# Shaping a minibinder for an ArsR family regulator

The surface this binder covers is a broad, mostly helical face of an ArsR family transcriptional regulator from the Stenosarchaea group. It is rich in leucine, isoleucine and tyrosine, and the binder lays three helices against it. All structures and binding effects described here are computed, and none has been measured in a laboratory.

Target sequence, possibly one domain of the protein: MAERCIAFDKVDSEVFPYILFLPTDKEKLVSLLNGVFGSEKKITILQQIPACGDTKIYQKDLIETLPYSNKTVIKNLKELCDLNILHEDMEKGEGGAWVKYYLVEEKMTWLVLLFKEPSELDNIQQIILQLASLYYYSIVDMAKRYDLTENDVRAQMGL

Starting binder: MSIYEFLRELIENGDAEEFFETFEKMFNFATDLAEENGKDPFGIGLIKIILRRIKYLFQYRKSR

The two are predicted to dock like this:
Amino acid sequence: MAERCIAFDKVDSEVFPYILFLPTDKEKLVSLLNGVFGSEKKITILQQIPACGDTKIYQKDLIETLPYSNKTVIKNLKELCDLNILHEDMEKGEGGAWVKYYLVEEKMTWLVLLFKEPSELDNIQQIILQLASLYYYSIVDMAKRYDLTENDVRAQMGL
Amino acid sequence: MSIYEFLRELIENGDAEEFFETFEKMFNFATDLAEENGKDPFGIGLIKIILRRIKYLFQYRKSR
């Protein structure tokens, strides 16, 4: 009770699981939709996201494959981060130097599915599993606000 | 078996119809809970788009 009440006061009470994949703030939602779907360059970058499960993409690979300047690629990647679609990370490369890459936010992986074809299904199954699992556990978290347990949710779903 | 393991088995076995039924059960439960509690079903169209996209992706496996 107390922890849920405290967290509930800080969480937008309008958030439901079926909108989990979008920002809860309407101004941020409009910025997301306009920023992505109004930009051919951002759509093209998102189309290059691998079909593999971890959805990792390297800045250098985009620069090598896309018909854009380095500055343009970097600018659009940073803007996708500002929209909370991607986040930047680094790993140690083969020469010991740090290599910059980008990951798709777990909640935004549905964007990856929009650009994949059925022939890629075996490669994207992990993304589909992650989305279904995220949706389920978001429903369980919501149901707990109404004093339902995960077992209650499963029973009512027939699962 | 956890829901994650259950969903993984459905996907790995290629049982697309049962996977979609499970997803629809989740969607219906969430929609009903929202309605029972007077919540606006904001974003319901996105979940339907995601489900339809997943359905489309699985049709390739069935048609082959």

Each round makes one or two swaps in the binder and compares the outcome with the reference, the best design so far.

## Round 1: Met26Gly

What happens when Met26, in the binder's second helix, becomes glycine?

Result: Predicted affinity increases greatly, and this design becomes the reference. The methionine rests against target Tyr135, Tyr136, Ile139 and Met157, whereas glycine only grazes that patch. The binder shifts, and the backbone of its Phe23 gains a hydrogen bond to target Tyr135. The long side chain may have been holding the helix away from a better fit.

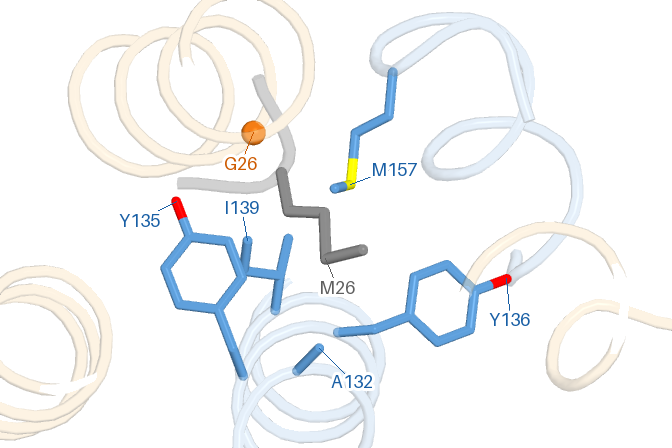
Met26Gly near target Tyr135, Tyr136, Ile139 and Met157, with the old side chain in gray, the new one in orange and target residues in blue. Dashes in these pictures mark polar contacts in a single prediction; a bond that most other predictions lack is treated as absent in the text.

## Round 2: Met1Leu and Phe42Leu

How does leucine fare at both the binder's N-terminus and the start of its third helix?

Result: The design ranks about the same, so the reference stays. Position 1 bonds to target Arg154 through its backbone, which either residue can supply. Binder Leu42 keeps the phenylalanine's contacts with target Val30 and Leu33 and trades Asn34 for Leu29, suggesting that this patch needs no aromatic ring.

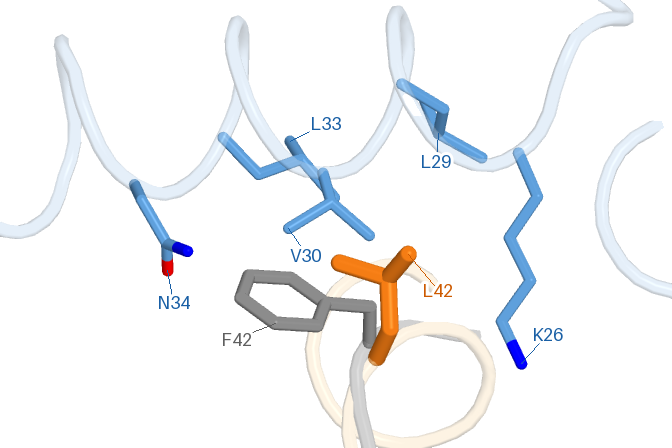
Phe42Leu beside target Leu29, Val30, Leu33 and Asn34.

## Round 3: Ile47Leu and Arg53Gln

What comes of pairing Ile47Leu with Arg53Gln in the third helix?

Result: Predicted affinity is essentially unchanged, and neither swap is kept. Binder Leu47 still meets target Tyr135 and Ile139, though no longer Ser138. Binder Gln53 preserves the arginine's hydrogen bonds to the backbone of target Leu113 and Lys116, so a neutral donor appears able to do this job.

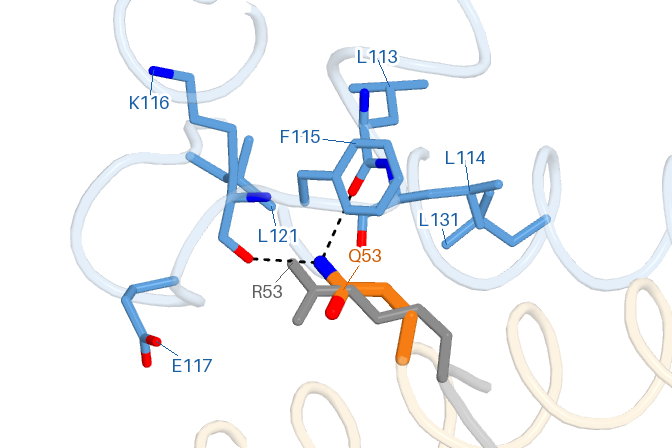
Arg53Gln with target Leu113, Leu114, Lys116 and Leu131.

## Round 4: Ile3Val

Does it matter if Ile3, in the first helix, is one carbon smaller?

Result: There is no clear predicted gain or loss, and the reference stands. Valine stays against target Tyr136 and touches Arg154 in place of Leu159. One branched hydrophobic side chain seems to serve as well as the other.

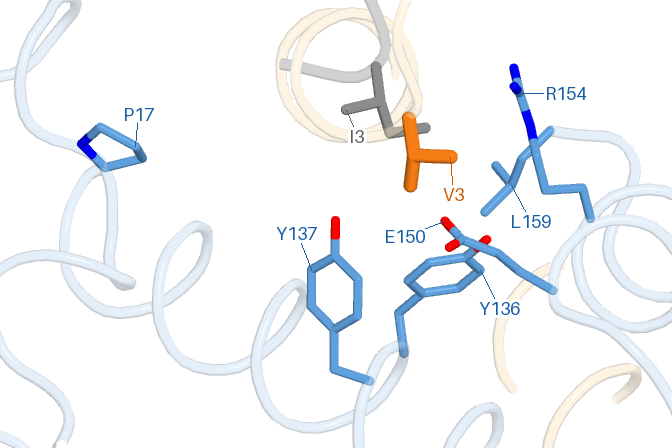
Ile3Val among target Tyr136, Arg154 and Leu159.

## Round 5: Phe23Met and Arg53Lys

How does the binder respond to Phe23Met in the second helix and Arg53Lys in the third?

Result: It ranks better, and both swaps enter the reference. Binder Met23 gives up the phenylalanine's contact with target Ala132 but keeps its packing and backbone hydrogen bond with Tyr135. Binder Lys53 bonds to the backbone of target Leu114 and Lys116, where arginine used Leu113 and Lys116, and also reaches Leu131.

Elsewhere, binder Tyr4 gains a hydrogen bond to target Gln126. Flexible side chains may let the helices settle more comfortably, but neither swap can be credited alone.

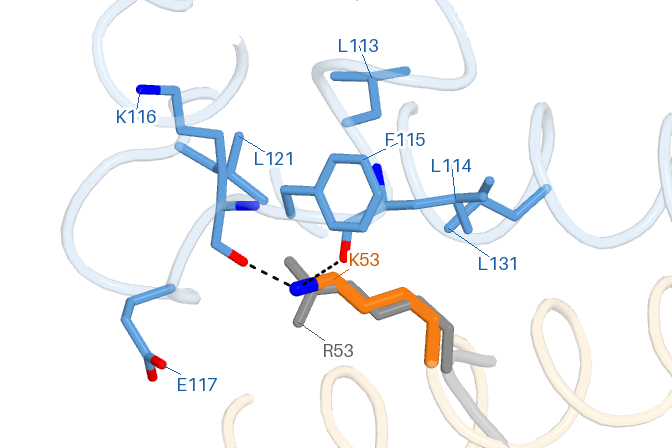
Arg53Lys with target Leu113, Leu114, Lys116 and Leu131.

## Round 6: Met1Lys and Phe6Tyr

What follows from a lysine at the N-terminus and a hydroxyl on the ring of Phe6, in the first helix?

Result: This is a far poorer predicted binder, and it is dropped. Position 1 only brushes target Arg154 with either side chain, and binder Tyr6 meets target Leu159 as phenylalanine does. The pose nevertheless moves, and binder Asp40 loses target Met142. Charge repulsion near the arginine or a hydroxyl beside the leucine could contribute, though the contacts do not settle the cause.

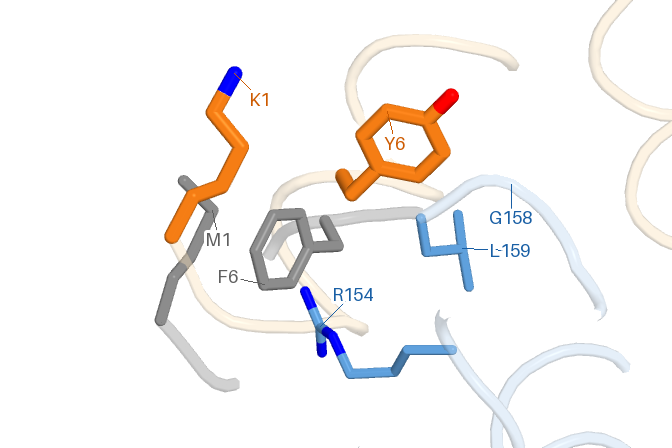
Phe6Tyr and Met1Lys near target Arg154, Gly158 and Leu159.

## Round 7: Phe6Leu

What if Phe6 alone changes, this time to leucine?

Result: Predicted affinity decreases, and phenylalanine stays. Leucine still touches target Leu159, but the binder shifts and its Asp40 loses a salt bridge to target Arg145. Together with round 6, this suggests that the plain phenyl ring helps set the binder's position.

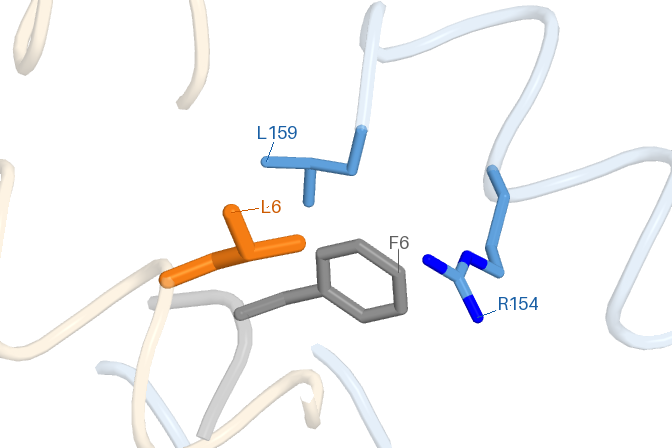
Phe6Leu beside target Arg154 and Leu159.

## Round 8: Phe19Gln

How does polar glutamine do in place of Phe19, in the second helix?

Result: It ranks level with the reference and is not adopted. The phenylalanine lies against target Ala132, while glutamine finds no lasting partner. That hydrophobic contact apparently contributes little.

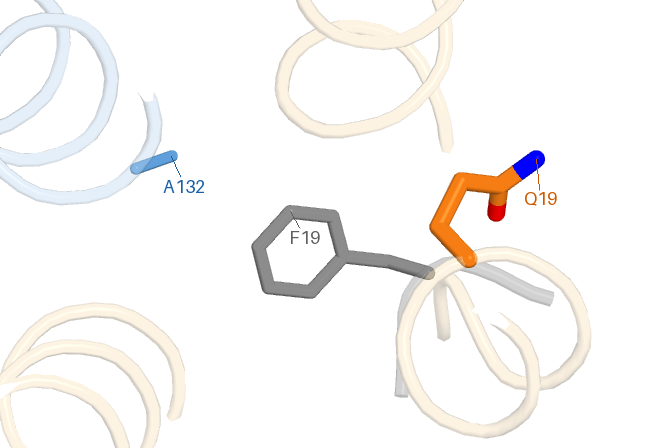
Phe19Gln near target Ala132.

## Round 9: Lys25Val and Leu57Asp

What is the effect of valine at position 25 in the second helix, with aspartate at 57 in the third?

Result: The pair brings a large predicted loss and is discarded. In the reference, binder Lys25 touches target Met157, and binder Leu57 nestles among target Pro118, Ile124 and Ile128. The variant cannot be placed reliably, so its contacts are unknown. A charge would plausibly be costly in the leucine's nonpolar site, but the valine may also play a part.

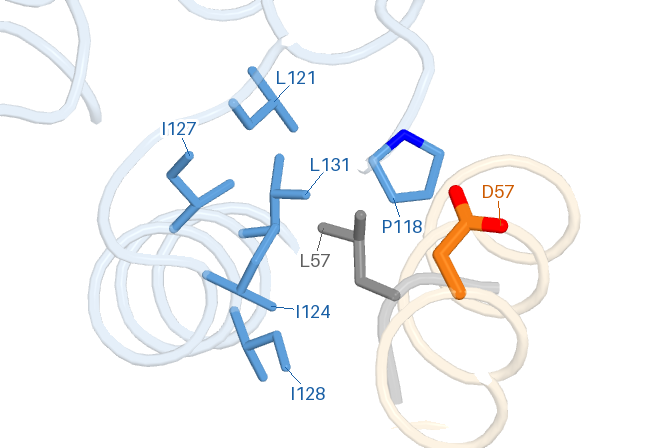
Leu57Asp, with the variant overlaid on the earlier design's pose, near target Pro118, Ile124 and Ile128.

## Round 10: Leu57Ala

What does a small, nonpolar alanine do at position 57?

Result: The design ranks far worse, so leucine remains. Again no trustworthy binding arrangement emerges. This single swap adds no charge, which suggests that the leucine's bulk against target Pro118, Ile124 and Ile128 anchors the third helix.

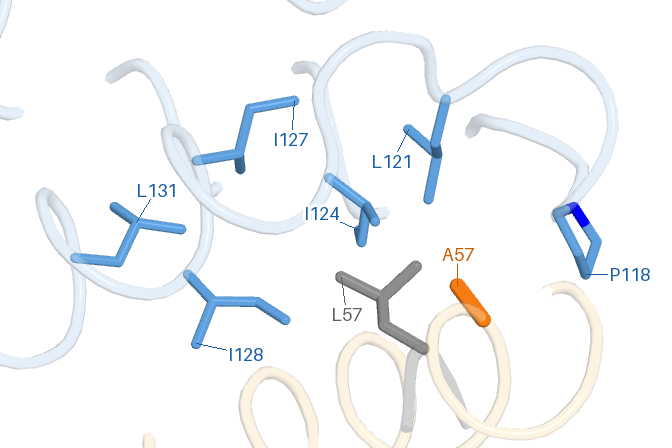
Leu57Ala near target Pro118, Ile124 and Ile128.

## Round 11: Ile3Asn and Arg8Asn

How does the first helix take asparagine at positions 3 and 8?

Result: The combination is expected to hurt and is set aside. Position 3 leaves target Tyr136 and Arg154 to hydrogen-bond with Tyr137, while position 8 keeps its contact with target Leu129. Farther away, binder Asp40 loses its hydrogen bond to target Tyr146. Leaving Tyr136 may matter, as may asparagine's low helix propensity, but the two swaps cannot be separated.

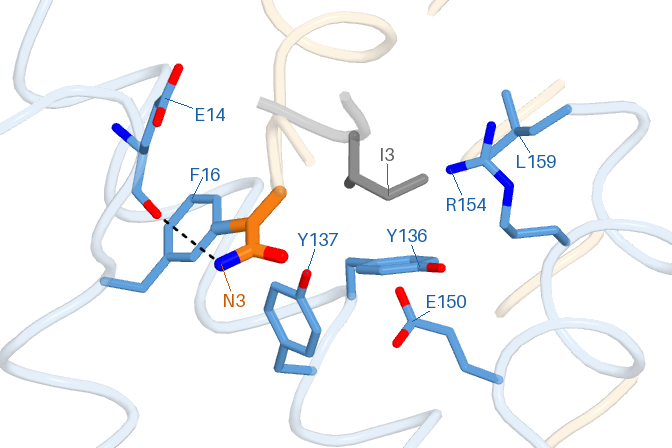
Ile3Asn among target Tyr136, Tyr137 and Arg154.

## Round 12: Leu51Met and Leu57Asn

What happens when the third helix carries Leu51Met and Leu57Asn?

Result: Predicted affinity decreases sharply, leaving the reference in place. Binder Met51 only skims target Tyr135, which the leucine presses against. Binder Asn57 retains target Pro118 and picks up Leu121, but loses Ile124 and Ile128 as the pose moves. Asparagine is close to leucine in size, so hydrophobic character probably matters too, although position 51 may share the blame.

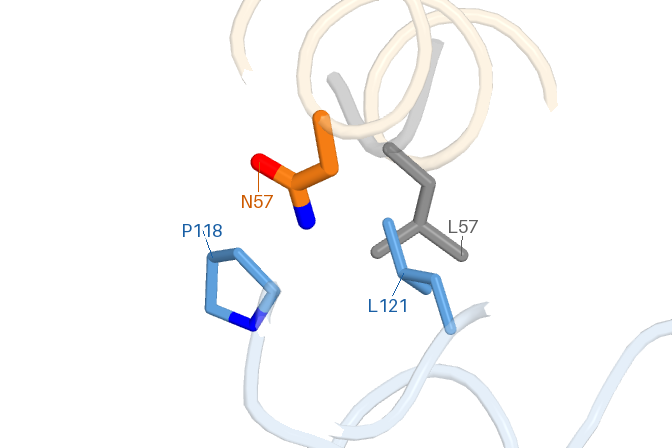
Leu57Asn, with the old binder overlaid on the new pose, beside target Pro118 and Leu121.

## Round 13: Ile3Ser and Ala30Ile

How does a smaller residue at position 3 combine with a larger one at 30, in the second helix?

Result: The pair is expected neither to help nor to hurt, and is not carried forward. Binder Ser3 stays against target Tyr136 and hydrogen-bonds to it, Glu150 and Arg154. Position 30 moves from target Ile139 to Met142, Ala143 and Tyr146. Unless the swaps offset each other, position 3 seems to accept a polar residue that remains on Tyr136.

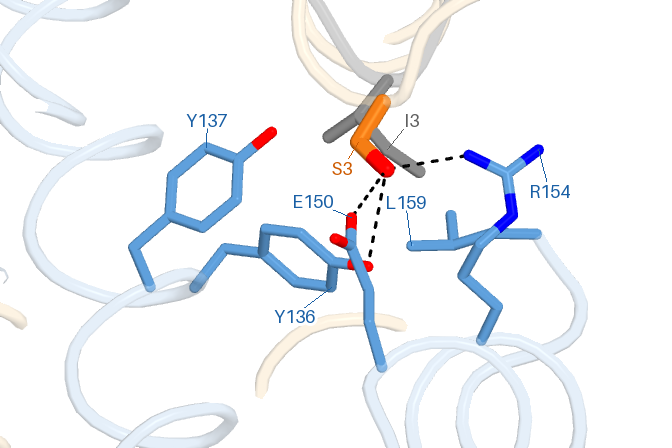
Ile3Ser with target Tyr136, Glu150 and Arg154.

## Round 14: Leu51Ser and Leu57Pro

What do serine at 51 and proline at 57 do in the third helix?

Result: They make a much poorer predicted binder and are rejected. The pose changes, with binder Ser51 leaving target Tyr135 to bond with the backbone of Glu14. Binder Pro57 has no stable target contact. Proline probably both vacates the leucine's site and distorts the helix, though its effect is not isolated.

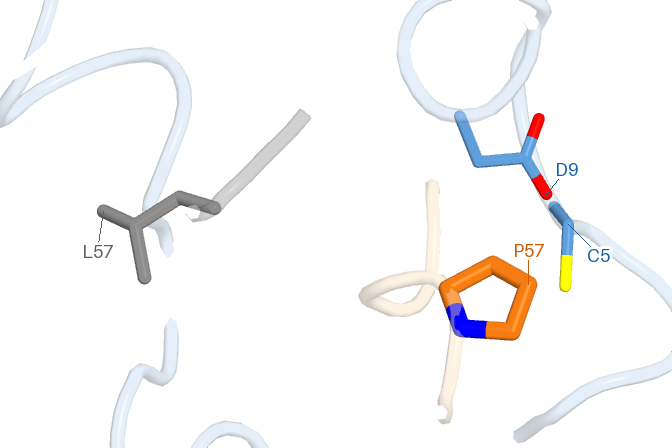
Leu57Pro, with the old binder overlaid on the new pose, shown with target Cys5 and Asp9.

## Round 15: Met23Leu

Does branching the side chain at position 23 make a difference?

Result: The ranking hardly moves, and methionine is retained. Leucine reproduces both the packing and the backbone hydrogen bond with target Tyr135, so the sulfur seems to offer nothing special.

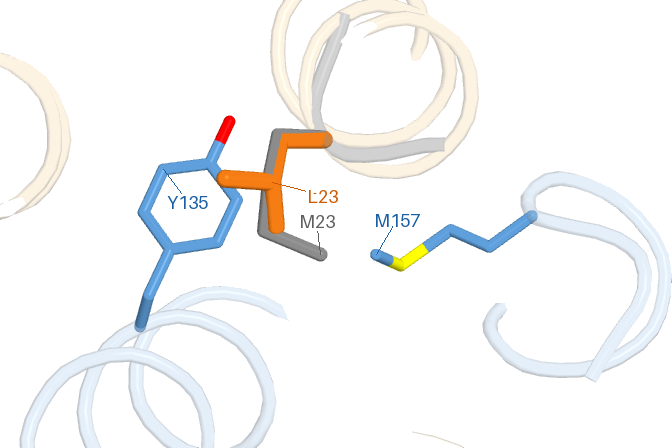
Met23Leu beside target Tyr135 and Met157.

## Round 16: Phe42Glu and Gly43Met

What comes of glutamate and methionine side by side at the start of the third helix?

Result: The pair yields a predicted gain and becomes the reference. Binder Glu42 keeps the phenylalanine's contacts with target Val30 and Leu33 but loses Asn34. Where glycine only approaches target Arg145, binder Met43 reaches Leu29, Ser138 and Met142, and binder Leu46 also gains target Phe37.

Methionine may fill empty space, and glutamate often stabilizes a helix's first turn. Neither swap is tested alone, so the credit belongs to the pair.

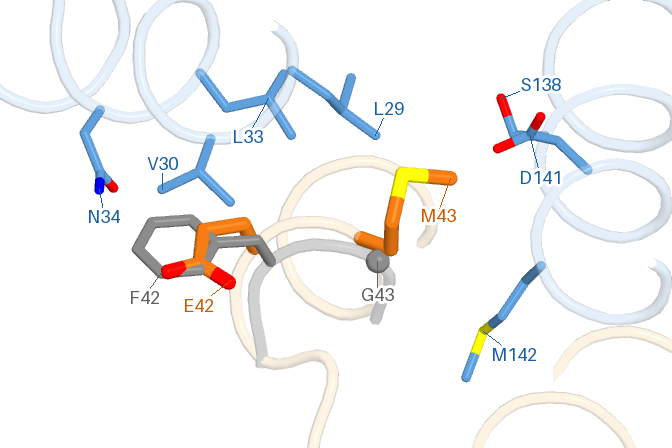
Phe42Glu and Gly43Met among target Leu29, Val30, Leu33, Ser138 and Met142.

## The overall best design

The round 16 design carries Phe23Met, Met26Gly, Phe42Glu, Gly43Met and Arg53Lys. It ranks far better than the starting binder, and its interface is predicted with confidence.

Final binder: MSIYEFLRELIENGDAEEFFETMEKGFNFATDLAEENGKDPEMIGLIKIILRKIKYLFQYRKSR

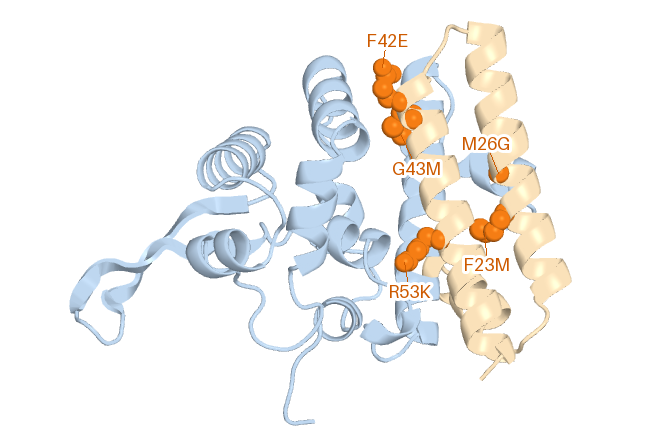
The whole final complex, with the target in pale blue, the binder in pale orange and side chains that differ from the start as orange spheres.

## What does this target want from a binder?

The predictions favor leucine at binder position 57, against target Pro118, Ile124 and Ile128, and phenylalanine at 6, against target Leu159. At 26 they favor glycine over methionine, apparently to leave room near target Tyr135. That tyrosine is also met by binder Leu51 and by methionine or leucine at 23.

Lysine at 53, donating hydrogen bonds to the target backbone, is favored in combination with binder Met23. Binder Glu42 and Met43 are likewise favored as a pair, with the methionine reaching target Leu29 and Met142. Positions 3 and 19 appear more forgiving.

The predictions argue most strongly against small, polar, charged or helix-breaking residues at 57. They also disfavor replacing binder Phe6, restoring methionine at 26, and placing asparagine at both 3 and 8.